# A nanobody meets a DUF1036 protein

Our target is a DUF1036 domain-containing protein from Actinomycetes, possibly just one domain of it.

Here is its sequence: MQLHFRNNYGPRIWVSIMYYDPGCSAYGSPWATRGWWTIDYGGQAYVLNTNNRYAYFYAEAANGAVWAGQYGPIYVPQNAFNLCQNIGQTGARIVGLREVYIPSDVHTVNLT

And here is our starting nanobody: EVQLVESGGGLVQAGGSLRLSCVASGIDIRYLMMAWYRQPPGNERDWVATIFGRSIHYADSVKGRFTVSRDNAKNTLYLQMNSLEPEDTATYYCWDNLHNIWGQGTLVTVSS

The predicted pose of the binder on its target:
Amino acid sequence: MQLHFRNNYGPRIWVSIMYYDPGCSAYGSPWATRGWWTIDYGGQAYVLNTNNRYAYFYAEAANGAVWAGQYGPIYVPQNAFNLCQNIGQTGARIVGLREVYIPSDVHTVNLT
Amino acid sequence: EVQLVESGGGLVQAGGSLRLSCVASGIDIRYLMMAWYRQPPGNERDWVATIFGRSIHYADSVKGRFTVSRDNAKNTLYLQMNSLEPEDTATYYCWDNLHNIWGQGTLVTVSS
Repeated sequence: MQLHFRNNYGPRIWVSIMYYDPGCSAYGSPWATRGWWTIDYGGQAYVLNTNNRYAYFYAEAANGAVWAGQYGPIYVPQNAFNLCQNIGQTGARIVGLREVYIPSDVHTVNLT
Repeated sequence: EVQLVESGGGLVQAGGSLRLSCVASGIDIRYLMMAWYRQPPGNERDWVATIFGRSIHYADSVKGRFTVSRDNAKNTLYLQMNSLEPEDTATYYCWDNLHNIWGQGTLVTVSS
């Protein structure tokens, strides 16, 4: 199943995700974090191919808007990252995640 | 202050069942990544299962025999253990990923 994000909001958006990665079990849980995808207005990013119906995301826009939720929270570094959940980075900021249900082989979250 | 307290361990015959509880305080476990681990006598702590949001994942050794659930109103994580084998003998711990906090453990002894 594919997960995509689309910028239907306006200003540039950066997206980070938390997703199921069974390879991360060696580090204490089967979950990973990854960011950032940069999405300009009208653009779309393919961020994940997964067998898990649930993934989690955080997004922020250049004008200060955020898409956040109660899940996690997770640490997100300023630079691009892909980490197993239990290997956080010093100095990264903490953000809350939204839950996404992936109902089909290709699912797009429209950021508005 | 965050605290996890496991209970429900004991002595059980092979083929039997137990339900373990992990009562959390100081945190809302609904949105957290929580896990069960076990430490067999004289061995390292092994991952058993993880719950995050609606996603639940199990180690191969327990799949089909163990079930994780969460009661959000009681802020309690459960591990239902069925078809117990002597190899399941261990101290069982619950774990909170965000704070990296463990409970004190509850001992499960499975006799043949």

The site we are looking at combines strand residues, including Met18, Tyr20, Trp31, Tyr54, Tyr56 and Glu99, with loops around Pro30 and Tyr71. Numbering runs sequentially along each chain, with no antibody scheme. Every structure and every effect on binding you will meet is computed, not measured.

Each candidate is built on the parent sequence, the best design so far. Mutations are always in the binder, and we begin without a reliable model of how it docks.

## Y31I

With Y31I, in CDR1, the binder may well bind less avidly, the model suggests. An aromatic ring and its hydroxyl give way to a branched hydrocarbon. Neither version docks convincingly, so contacts cannot tell us why.

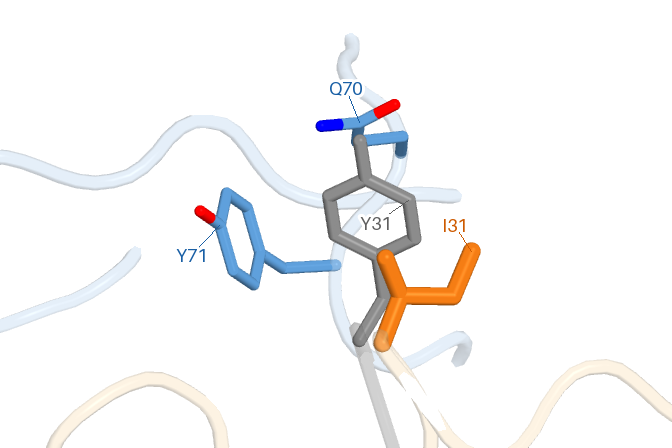
Y31I near target Gln70 and Tyr71, with the old side chain gray, the new one orange and target residues blue. Only one of the repeated predictions is pictured each time, with dashes for its possible hydrogen bonds; a bond that most other predictions lack is treated as absent in the text.

## Y31D and S55G

The Y31D, S55G variant is predicted to bind worse, so we drop it. It adds a negative charge to CDR1 and removes a CDR2 side chain. With docking still uncertain, we cannot assign blame.

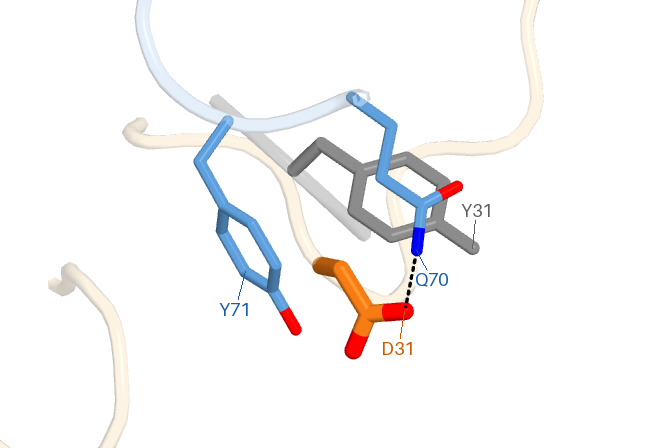
Y31D beside target Gln70 and Tyr71.

## G53H

When you put G53H into CDR2, predicted affinity falls. Glycine allows backbone turns that histidine resists, but without a dependable pose, that explanation is a guess.

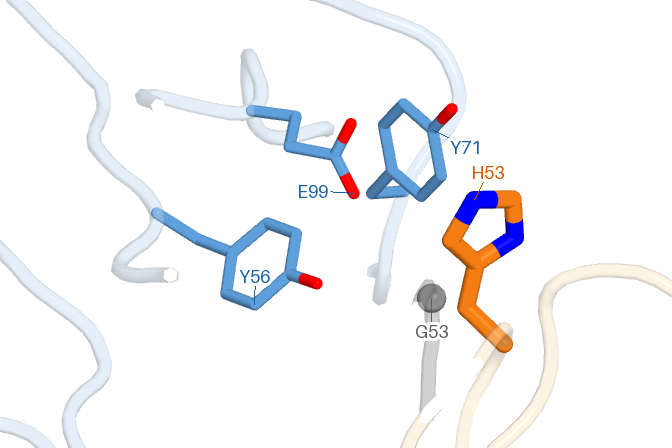
G53H with target Tyr56, Tyr71 and Glu99.

## Y31W

For Y31W, the computed verdict is roughly neutral for binding. Tryptophan keeps this CDR1 position aromatic, which may be why it is tolerated where isoleucine is not. Docking remains unresolved, and we keep tyrosine.

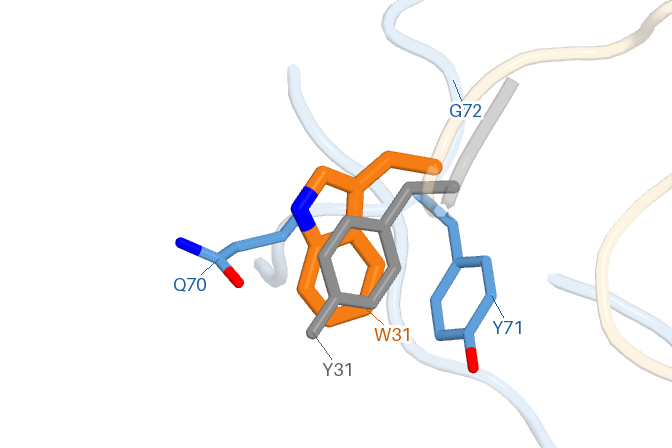
Y31W with target Gln70, Tyr71 and Gly72.

## H57N and N97F

H57N with N97F appears beneficial to predicted binding, and becomes the parent sequence. Now we have a credible pose. The binder's Asn57, in CDR2, rests against target Pro30, while its Phe97, in CDR3, lies against Ser29 and Gln85. The ring plausibly supplies packing surface that asparagine lacks, but the mutations arrive together, so neither can claim the gain.

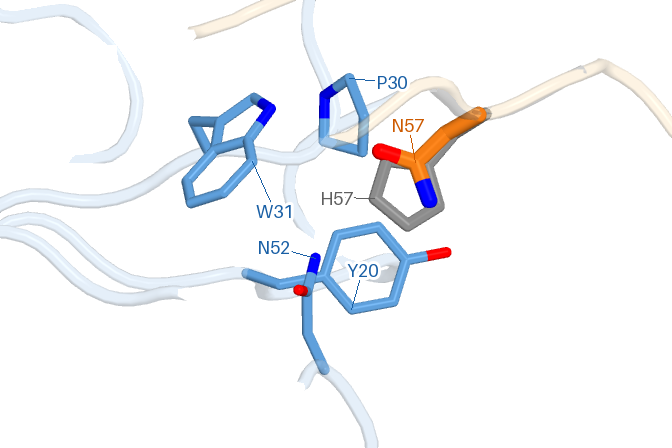
H57N among target Tyr20, Pro30, Trp31 and Asn52.

## Y31D

In terms of predicted binding, Y31D alone is a long step backward from the parent sequence. The binder's Tyr31 lies against target Gln70 and Tyr71, hydrogen-bonds to Gln70, and makes a backbone-to-backbone hydrogen bond with Gly72. With aspartate, the pose becomes unreliable. A short, charged side chain probably cannot replace that broad aromatic face.

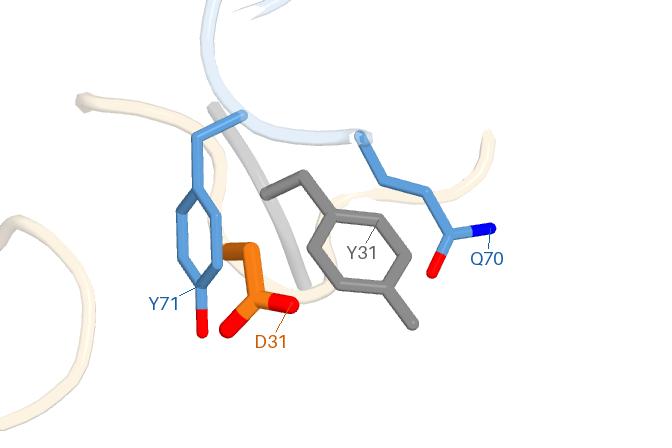
Y31D laid onto the earlier design's pose, beside target Gln70 and Tyr71.

## F52Y

With F52Y, the binder is expected to bind far less avidly. Its Phe52, in CDR2, nestles among target Met18, Trp31, Tyr56 and Tyr71. Add just a hydroxyl, and the model no longer settles on a pose. This hydrophobic cluster may offer neither room nor a partner for the polar group.

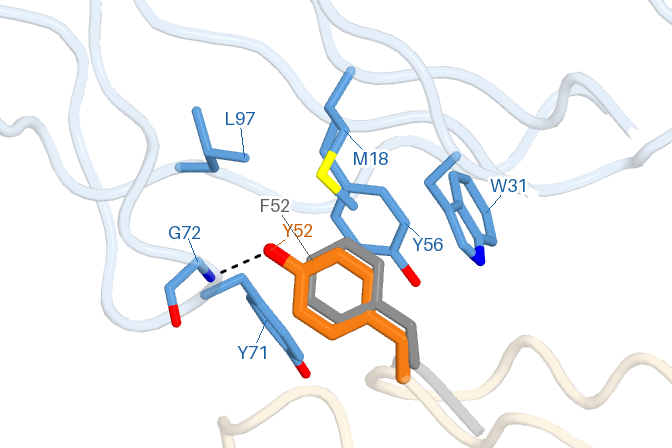
F52Y among target Met18, Trp31, Tyr56, Tyr71, Gly72 and Leu97.

## M33F

The M33F variant is modelled as a weaker binder, and we set it aside. The binder's Met33, in CDR1, touches target Met18 and Trp31, whereas phenylalanine leaves the docking uncertain. Both are hydrophobic, so I suspect the rigid ring is the wrong shape.

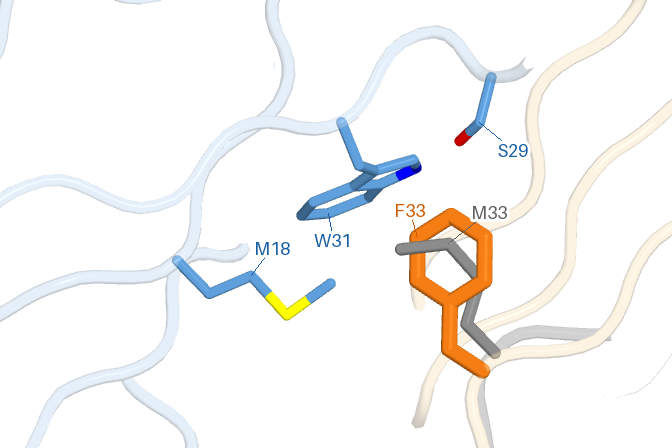
M33F with target Met18, Ser29 and Trp31.

## F52H and L98D

Put F52H and L98D into the binder, and predicted affinity drops sharply. Phe52 leaves its hydrophobic cluster, and CDR3's Leu98 gives up target Met18, Gly72 and Pro73. No trustworthy pose remains. Both mutations bring polar groups to largely nonpolar surfaces, so either could be responsible.

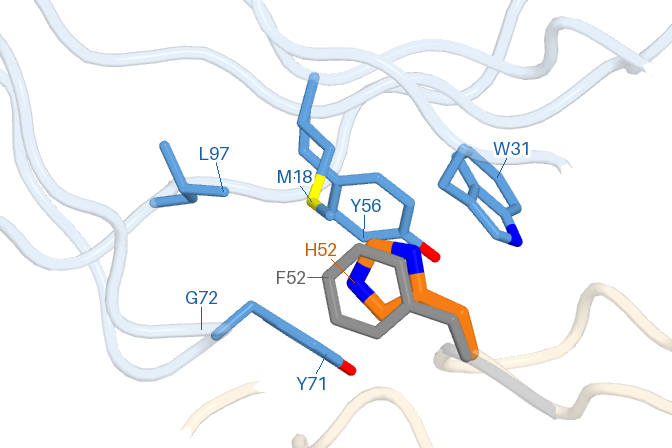
F52H laid onto the earlier design's pose, among target Met18, Trp31, Tyr56, Tyr71, Gly72 and Leu97.

## R54Y

R54Y comes out strongly destabilizing for modelled binding. The binder's Arg54, in CDR2, leans on the target's Tyr54, and the mutant has no dependable pose. You might expect two tyrosines to stack, but the new ring may fit poorly where flexible arginine adapts. The contacts do not settle it.

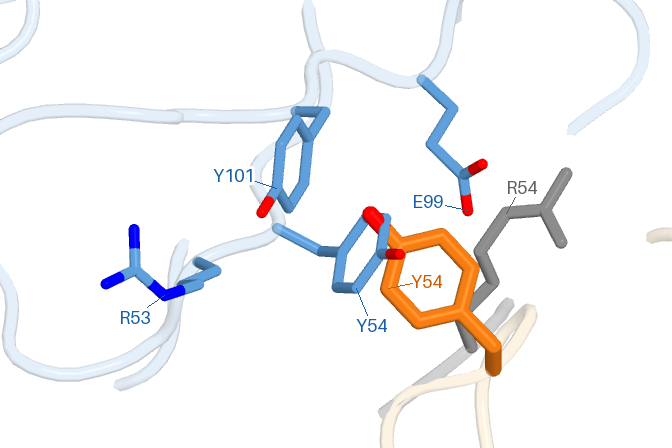
R54Y laid onto the earlier design's pose, near target Arg53, Tyr54, Glu99 and Tyr101.

## R54H and L98F

R54H with L98F appears favorable for predicted binding, and we carry both forward. The binder's His54 keeps arginine's contact with target Tyr54 and adds a hydrogen bond to Glu99. Its Phe98 retains Pro73 but trades Met18 and Gly72 for Tyr75 and Ile94, while Phe52 picks up Gly72.

A compact hydrogen-bonding ring beside a carboxylate makes chemical sense, as does phenylalanine on a hydrophobic patch. We cannot separate their contributions.

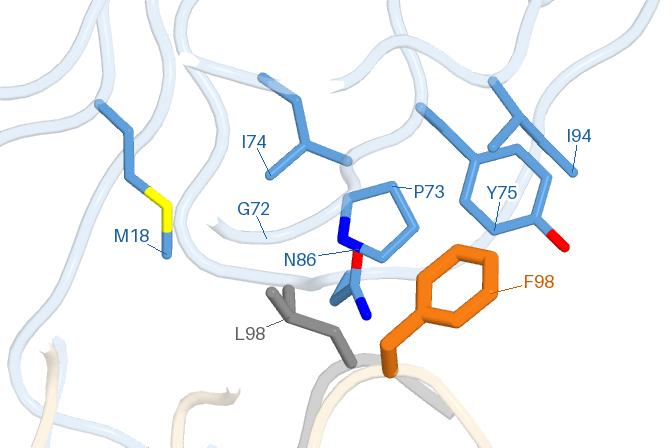
L98F with target Met18, Gly72, Pro73, Ile74, Tyr75, Asn86 and Ile94.

## S55M and F97S

For predicted binding, S55M with F97S is a major retreat from the parent sequence. In CDR2, Met55 still touches target Trp31 and also rests on Asn52, but loses serine's hydrogen bond to that residue. In CDR3, Phe97 sits against target Ser29 and Asn86, whereas serine only grazes Gln85 and Asn86. Lost ring packing and a bulkier residue 55 could each contribute.

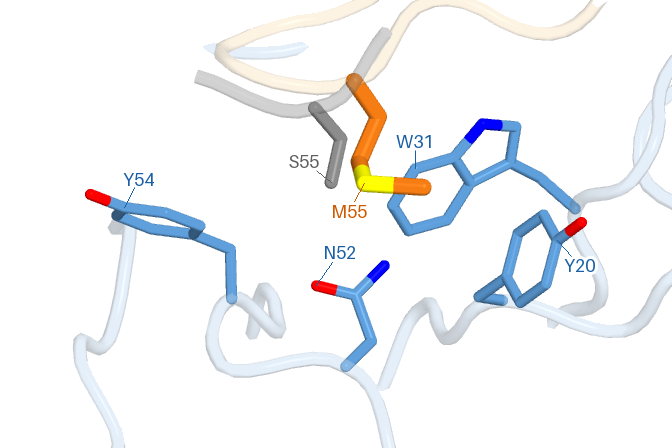
S55M with target Tyr20, Trp31, Asn52 and Tyr54.

## M33W and F52S

With M33W and F52S, the model expects much weaker binding. Both original binder residues touch target Met18 and Trp31, and Phe52 also reaches Tyr56, Tyr71 and Gly72, with a backbone hydrogen bond to Tyr56. The variant has no convincing pose. Tryptophan may crowd one spot while serine leaves a hollow next door.

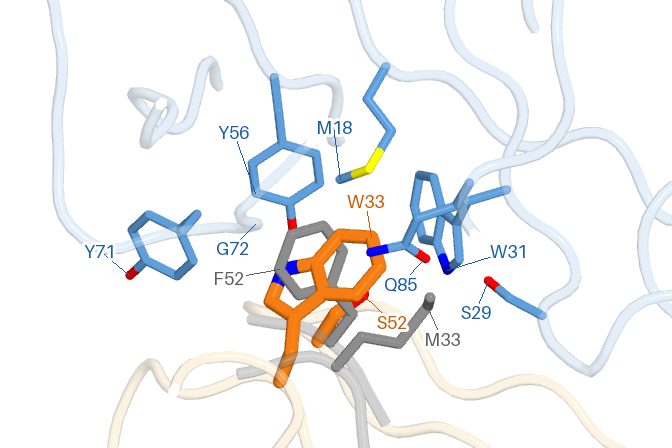
M33W and F52S with target Met18, Ser29, Trp31, Tyr56, Tyr71, Gly72 and Gln85.

## M33L

The M33L variant is a keeper, predicted to bind far better, and becomes the parent sequence. Leucine touches the same target residues as methionine, Met18 and Trp31, and the binder's Thr50 now packs against Trp31 too. That modest change hardly explains so large a gain. Perhaps leucine, compact and less flexible than methionine, fills the space without the crowding we suspect for rings.

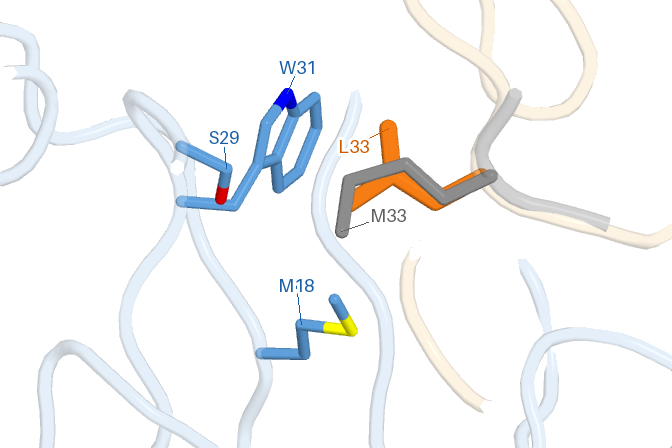
M33L with target Met18, Ser29 and Trp31.

## D28T and S55A

When you introduce D28T and S55A, predicted affinity roughly holds, and the parent sequence stays. Position 28, in CDR1, makes no lasting target contact either way. Ala55 keeps target Trp31 but loses Tyr54 and the hydrogen bond to Asn52. The binder's Asn57 now bonds to Asn52, perhaps compensating. Framework Tyr37 also loses its hydrogen bond to the target's Ser29 backbone, with no evident net cost.

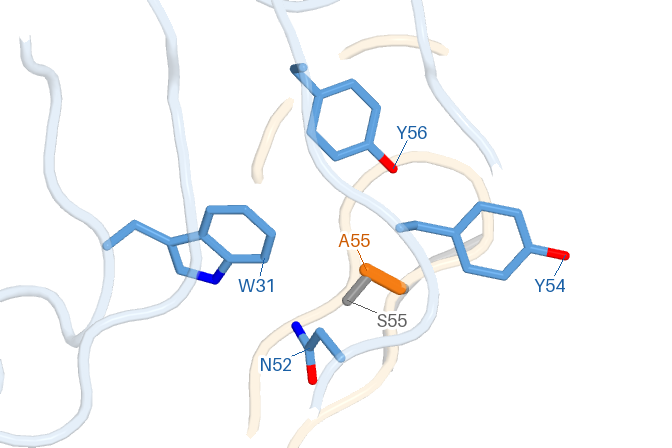
S55A with target Trp31, Asn52, Tyr54 and Tyr56.

## H54R and N57H

Restoring two starting residues, H54R and N57H, is computed to destabilize binding. Arg54 keeps target Tyr54 and the backbone hydrogen bond to Glu99, and replaces histidine's side-chain bond to Glu99 with a salt bridge. His57 keeps target Tyr20 and adds packing and a hydrogen bond with Asn52.

That sounds attractive, but look elsewhere. The binder's Tyr37 and Thr50 lose hydrogen bonds to the target's Ser29 backbone and Trp31, respectively, and framework Trp47 leaves target Tyr20. The larger side chains may shift the binder, costing more than they bring.

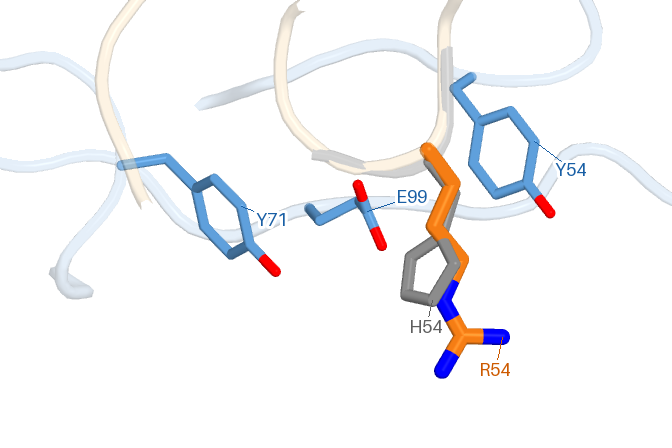
H54R with target Tyr54, Tyr71 and Glu99.

## T50Q

T50Q appears severely detrimental to predicted binding. Like threonine, glutamine at this CDR2 position touches target Pro30 and Trp31 and hydrogen-bonds to Trp31. The binder's Phe97 even gains Gln85. But its Trp47 comes off target Tyr20 and Ser25, and its Tyr37 loses the bond to Ser29's backbone. The longer side chain may be prying the framework away.

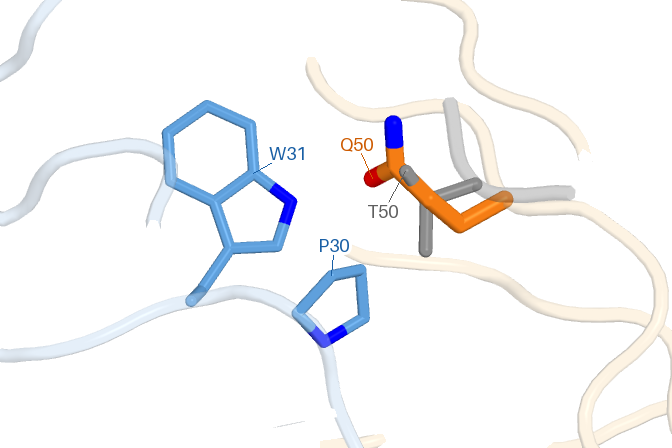
T50Q with target Pro30 and Trp31.

## What this target wants

Our best design carries M33L, R54H, H57N, N97F and L98F. It is predicted to bind far better than the start, and its interface is modelled with confidence.

Here is its sequence: EVQLVESGGGLVQAGGSLRLSCVASGIDIRYLLMAWYRQPPGNERDWVATIFGHSINYADSVKGRFTVSRDNAKNTLYLQMNSLEPEDTATYYCWDFFHNIWGQGTLVTVSS

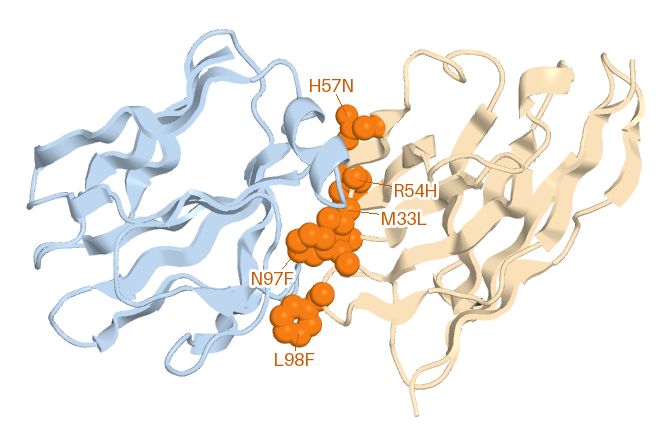
The final complex, with the target pale blue, the binder pale orange and side chains that differ from the start as orange spheres.

The predictions favor a closely fitted hydrophobic center, with binder Leu33 and Phe52 against target Met18 and Trp31, and a short Thr50 hydrogen-bonding to Trp31. Around it they favor aromatics: Tyr31 by target Gln70 and Tyr71, Phe97 by Met18, Ser29 and Asn86, and Phe98 over Pro73, Ile74, Tyr75 and Ile94.

At the polar edge, they favor modest side chains: His54 bonding to target Glu99, Asn57 against Tyr20, and a small residue at 55. Support for positions 54, 55, 57, 97 and 98 comes largely from paired mutations, so hold it more loosely. The binder's Tyr37, Trp47 and Trp95, never varied, also engage the target between Tyr20 and Pro30.

The predictions discourage aspartate or isoleucine at 31, rings at 33, glutamine at 50, and tyrosine at 52 or 54. They also warn against new local contacts that come at the expense of the framework's fit.